A minibinder against a Rhizobium Knr4/Smi1-like protein

A methionine on a strand, with aromatic and acidic residues for company, marks the binding site on our target, a Knr4/Smi1-like domain-containing protein from Rhizobium. Every structure and outcome here is computed, with no measured affinity behind it.

The target sequence is: MTTLDAILRSGRVESFGKATSAALERLVNEHGVYLSQDYIHFLTRCNGLRTTFDFDGVKQLGLSMALADINTFYGVENGRDYADLLTIIPKMDASGRELLDFAPPIAVGGDFCTFVEITEGSRVGEIMYTDGEMYWGYFEEADTDWTNTPDALISTFIEHGFFMPIAPSFNALLEMYGKLV

The 72-residue starting binder is: MTKEDLKKFFSERQLRFLILLVYKLRYYGPGMRAEAEEMIRKRIAFYLKKKGYTKPGLAQEVLDFMVEEYAN

The binder presents its second and third helices. On the second, R13 pairs with target E140 and K24 with target D69. On the third, A36 and M39 touch the methionine, target M164, while R43 pairs with target D131 and E133 and hydrogen-bonds to the backbone of H160 and G161.

In the first trial, swapping in F17W and K24R is predicted to leave an equally good binder. W17 extends the old contact with target E133 to D131. R24 keeps the salt bridge to target D69 and adds one to D111. The extra contacts bring no evident gain, so the starting design stays.

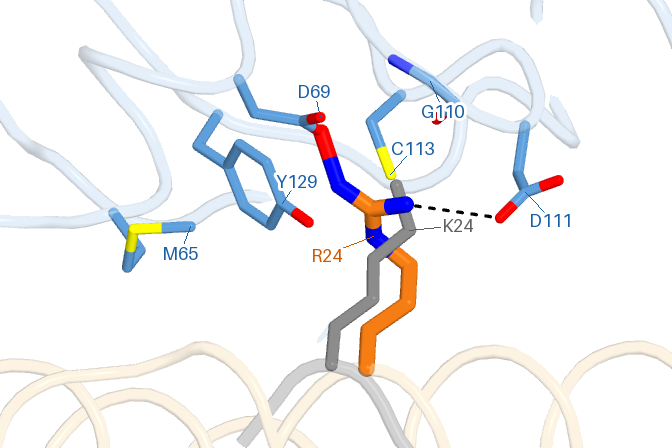
K24R near target D69, G110 and D111, with the old side chain gray, the new one orange and target residues blue. The close-ups each come from a single predicted structure, whose polar contacts are dashed; some don't hold up in repeat predictions, and the text doesn't count them.

Probably, L20K, K42H and R43W together leave the binder holding the target far less tightly. No reliable pose emerges. Tryptophan cannot reproduce the salt bridges of R43, a plausible cause, but the contacts of L20 with target D111 and K42 with target E159 are also at stake.

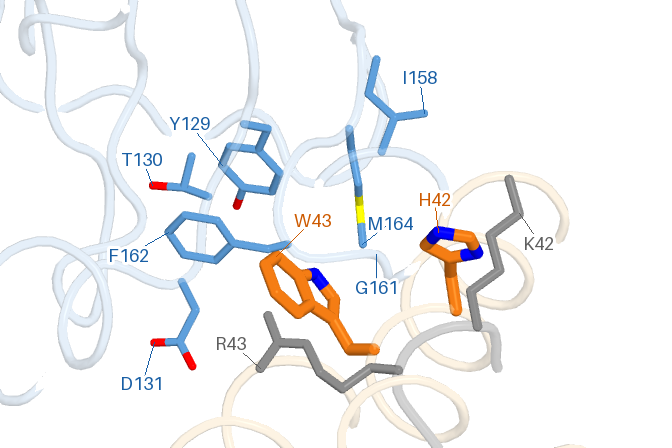
R43W and K42H with target Y129, D131, G161 and F162.

Our calculations indicate that T2S, M32E and A36F favor complex formation. Position 2 makes no lasting contact either way. Where M32 simply rested on target S64, E32 hydrogen-bonds to it and to the backbone of M65 and A66, as suits a carboxylate facing backbone amides. F36 reaches beyond target M164 to A66 and Y129, apparently filling space that alanine left empty. Either could supply the gain, and all three replacements carry forward into the best design so far.

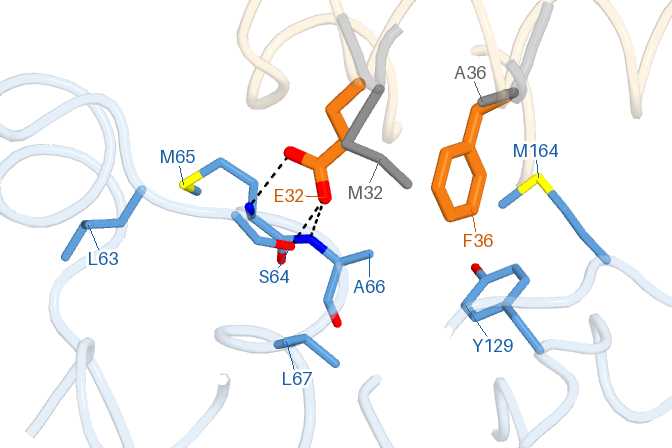
M32E and A36F with target S64, M65, A66, Y129 and M164.

The modelled outcome of S11N and F36D is a less stable complex. Position 11 only grazes the target before and after. D36 gives up the ring's packing and hydrogen-bonds to target S64 and M65 instead, while the pose shifts and binder L21, Y27 and Y28 lose contacts. Polar bonds seem a poor exchange for that nonpolar packing.

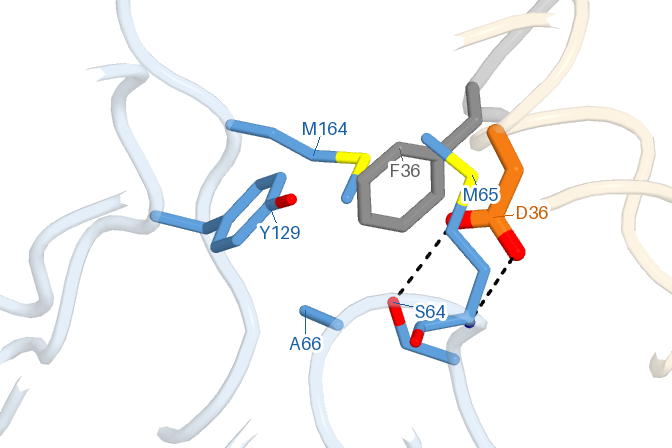
F36D with target S64, M65, Y129 and M164.

Swapping in R13T and K24V is expected to make a much weaker binder. The salt bridges to target E140 and D69 both disappear, and the binder docks differently, with T13 at target D111 and V24 at M164. The two long, positive side chains may have been holding the second helix in register.

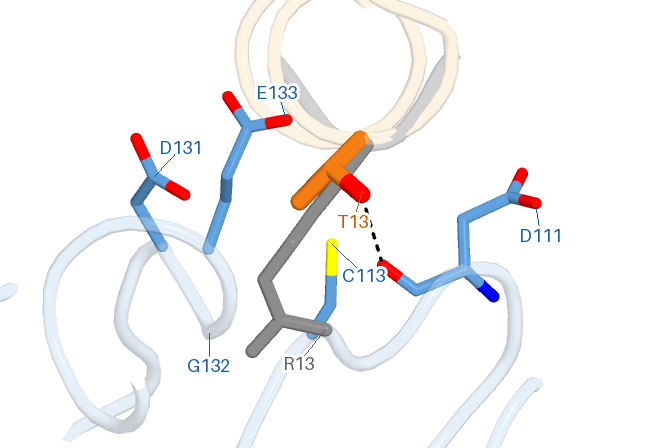
R13T near target D111 and E133, with the old binder laid onto the new pose.

The model suggests that Q14S, F36N and R43Y leave the binder gripping far less tightly, and it finds no convincing pose. Q14 only brushed target E140, so the likelier causes are losing the F36 packing and the polar network of R43.

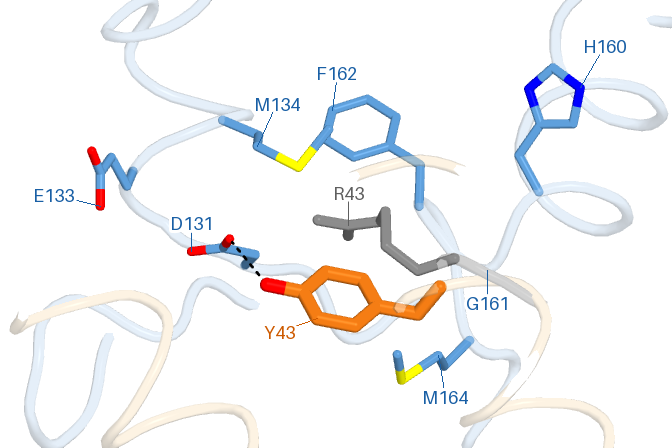
R43Y with target D131, E133, H160 and G161.

By our calculations, R13H and F46Y are about neutral toward complex formation. H13 keeps its hold on target Y138 but loses the E140 salt bridge, which therefore looks dispensable here. Y46 still lies against target H160 and F162, trading contact with E141 for a hydrogen bond to D143. Neither replacement is kept.

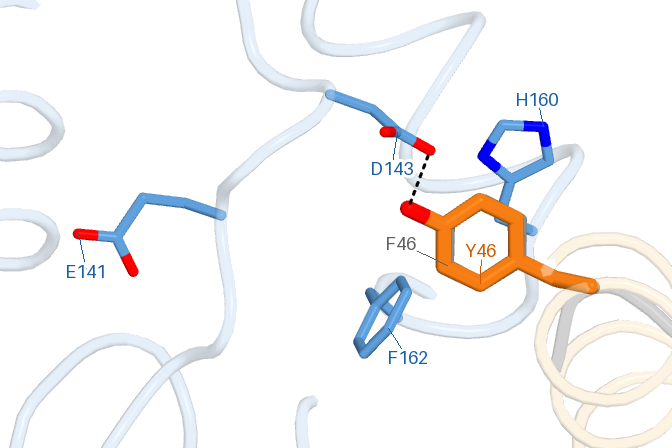
F46Y with target E141, D143, H160 and F162.

For E35M and M39F, the computed outcome is a more stable complex. E35 hardly reached target M164, whereas M35 packs against it. F39 retains the old contacts with target Y129, G161 and M164 and adds F162 and F163. Better nonpolar coverage of this patch probably explains the pair's gain, despite lost contacts at binder Y27. Both join the best design so far.

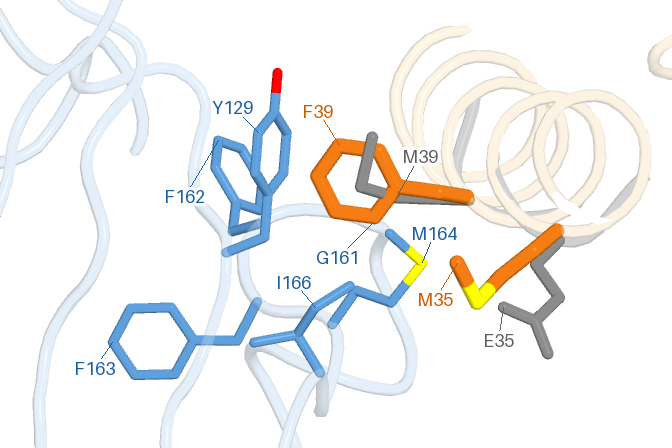
M39F and E35M with target Y129, F162, F163 and M164.

Swapping in Y27H and E32R gives a far weaker binder in the prediction. H27 settles on target F55, where tyrosine only skimmed K59 and M65. R32 touches target A66 but makes none of the glutamate's hydrogen bonds. Arginine is a donor, so it is likely a poor match for a loop offering backbone amides.

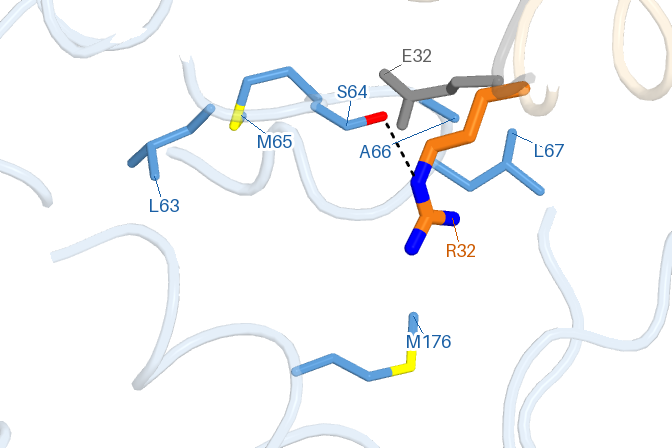
E32R with target S64, M65 and A66.

In all likelihood, F39M and R43W leave the binder attached much less tightly. M39 loses target F162 and F163. W43 lies on target M134 and Y138, abandoning the arginine's salt bridges and backbone bonds, and binder K24 exchanges target D69 for D131. New contacts appear, but evidently do not compensate.

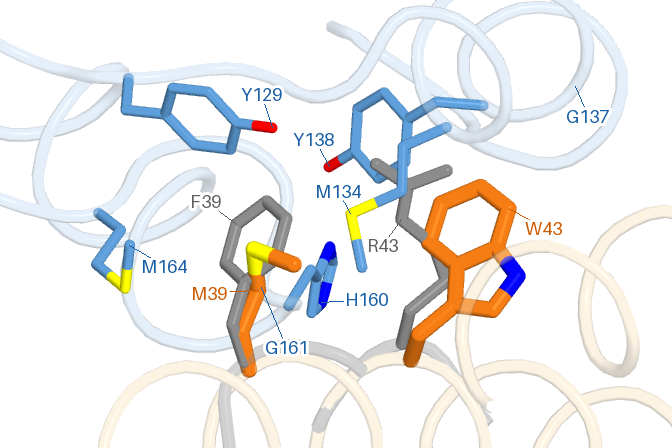
R43W and F39M with target Y129, M134, Y138 and M164.

Our calculations indicate that R13Y and Y27K strongly disfavor complex formation. Y13 loses target E140 and scarcely meets Y138. K27 gains a salt bridge to target D56 and packs against K59 and M65, while binder K50 loses its pairing with target E141. Since histidine at 13 was tolerated without the E140 bridge, these contacts do not fully explain the drop.

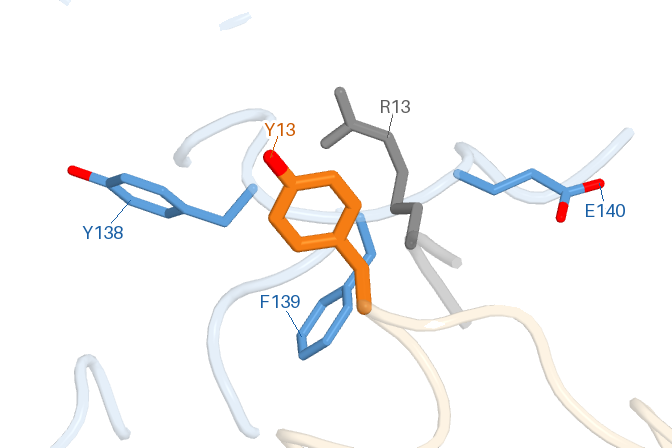
R13Y with target Y138, F139 and E140.

The predicted outcome of S11G and Y28F is a destabilized complex. In the best design so far, S11 hydrogen-bonds to target E140, and glycine cannot. F28 packs on target M65 and A66 just as tyrosine did, though binder E32 and F36 each lose a contact there. Either end of the helix could be responsible.

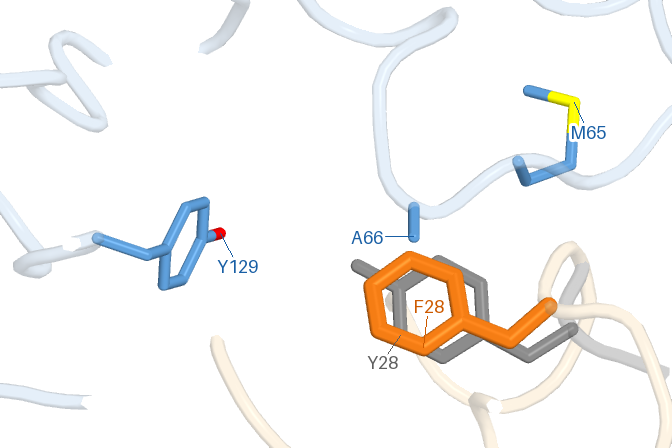
Y28F with target M65, A66 and Y129.

Swapping in F17V, P30E and E37K should, by prediction, leave about as good a binder. Positions 30 and 37 stay clear of the target. V17 all but loses the ring's contact with target E133, which binder R13 now pairs with. The ring seems expendable, but these replacements are not carried forward.

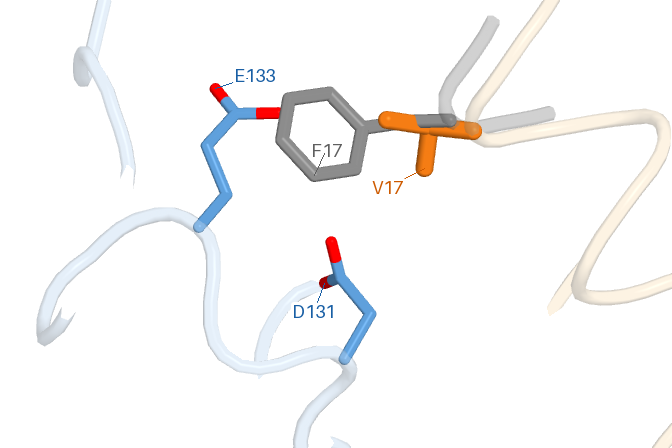
F17V with target D131 and E133.

Probably, L20S, E32N and F39M leave the binder binding far less tightly. S20 swaps packing on target D111 for a hydrogen bond. The shorter, neutral N32 loses the bonds to the target's S64 loop, and M39 again lacks F162 and F163. With three contacts altered, the blame cannot be assigned.

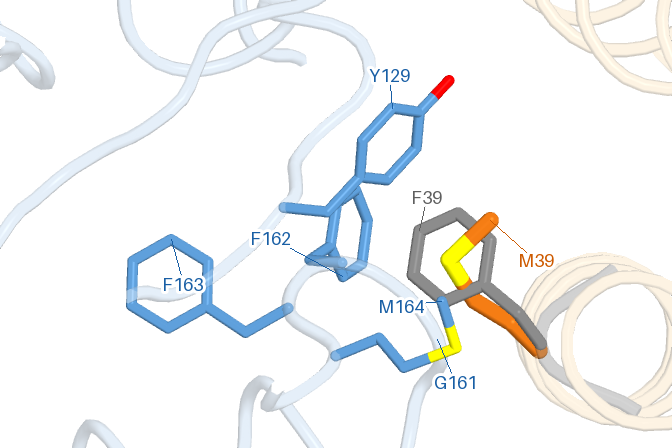
F39M with target Y129, F162, F163 and M164.

Our calculations have E32M and K42Q strongly disfavoring complex formation. The binder adopts another pose, with M32 at target F55, D56 and A68, and Q42 moving from target E159 to S64. Methionine was compatible with the starting pose, so losing the E32 hydrogen bonds may not be the whole explanation.

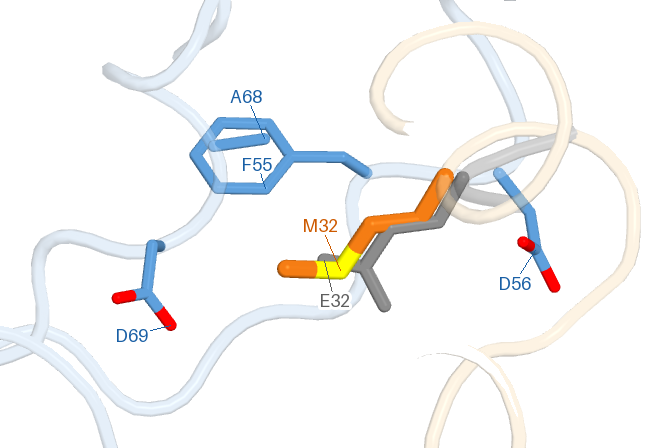
E32M near target F55, D56 and A68, with the old binder laid onto the new pose.

The expected outcome of F17L and F46K is a greatly destabilized complex. L17 still touches target E133. K46 forms salt bridges with target E141 and D143 but loses F162, and binder R43 loses its backbone bond to target H160. As position 17 has accepted both larger and smaller residues, I suspect the missing ring at 46.

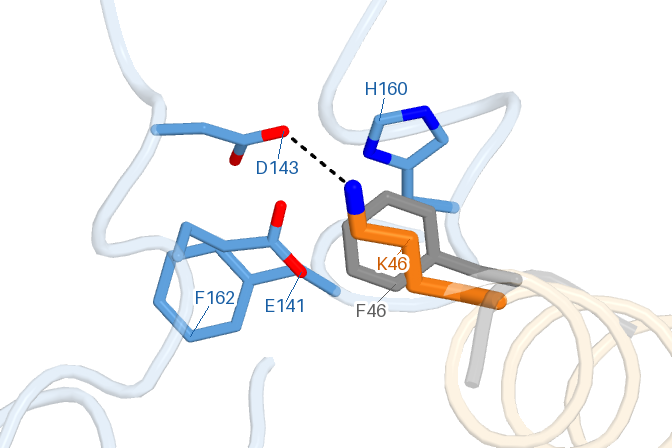
F46K with target E141, D143, H160 and F162.

Swapping in R13K and F17V is modelled to leave an equally good binder. K13 lacks the E140 salt bridge but lies against target E133 and E140 and bonds to the Y138 backbone. V17 again makes only glancing contact. The best design so far stands.

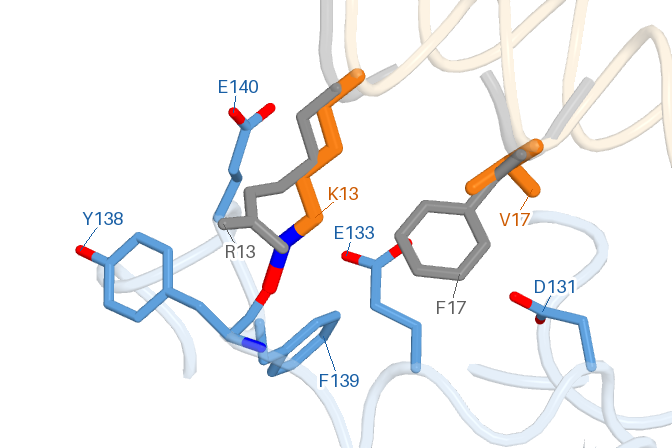
R13K and F17V with target E133, Y138 and E140.

According to the model, E32M, M35W and F46N leave the binder holding on far less tightly, with no dependable pose. The E32 hydrogen bonds and the F46 ring are both removed, and tryptophan may be too bulky beside target M164, though these effects cannot be separated.

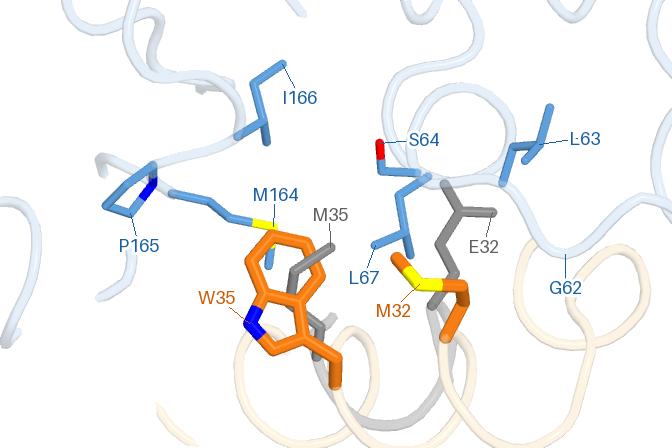
E32M and M35W with target S64, M164 and I166.

The best design overall carries T2S, M32E, E35M, A36F and M39F. It is predicted to bind far better than the start, with a confidently modelled interface.

Its sequence is: MSKEDLKKFFSERQLRFLILLVYKLRYYGPGERAMFEEFIRKRIAFYLKKKGYTKPGLAQEVLDFMVEEYAN

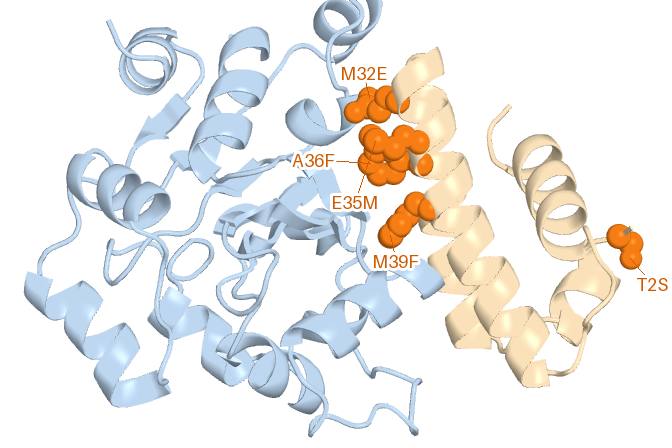
The final complex, with the target pale blue, the binder pale orange and side chains that differ from the start as orange spheres.

The predictions favor a third helix that covers target Y129, F162 and M164 with nonpolar side chains: methionine at binder position 35 and phenylalanine at 36 and 39. Around these they favor glutamate at 32 for the target's S64 loop, arginine at 43 for D131, E133 and the nearby backbone, and phenylalanine or tyrosine at 46 for H160 and F162. On the second helix, they favor lysine or arginine at 24 facing target D69 and D111, and arginine, lysine or histidine at 13, while 17 is permissive. They argue against aromatics at 43, small polar residues at 36, and giving up the ring at 46 or the carboxylate at 32, though all of these were tested alongside other replacements. Even on this acidic surface, a new salt bridge alone is no sign of better predicted binding.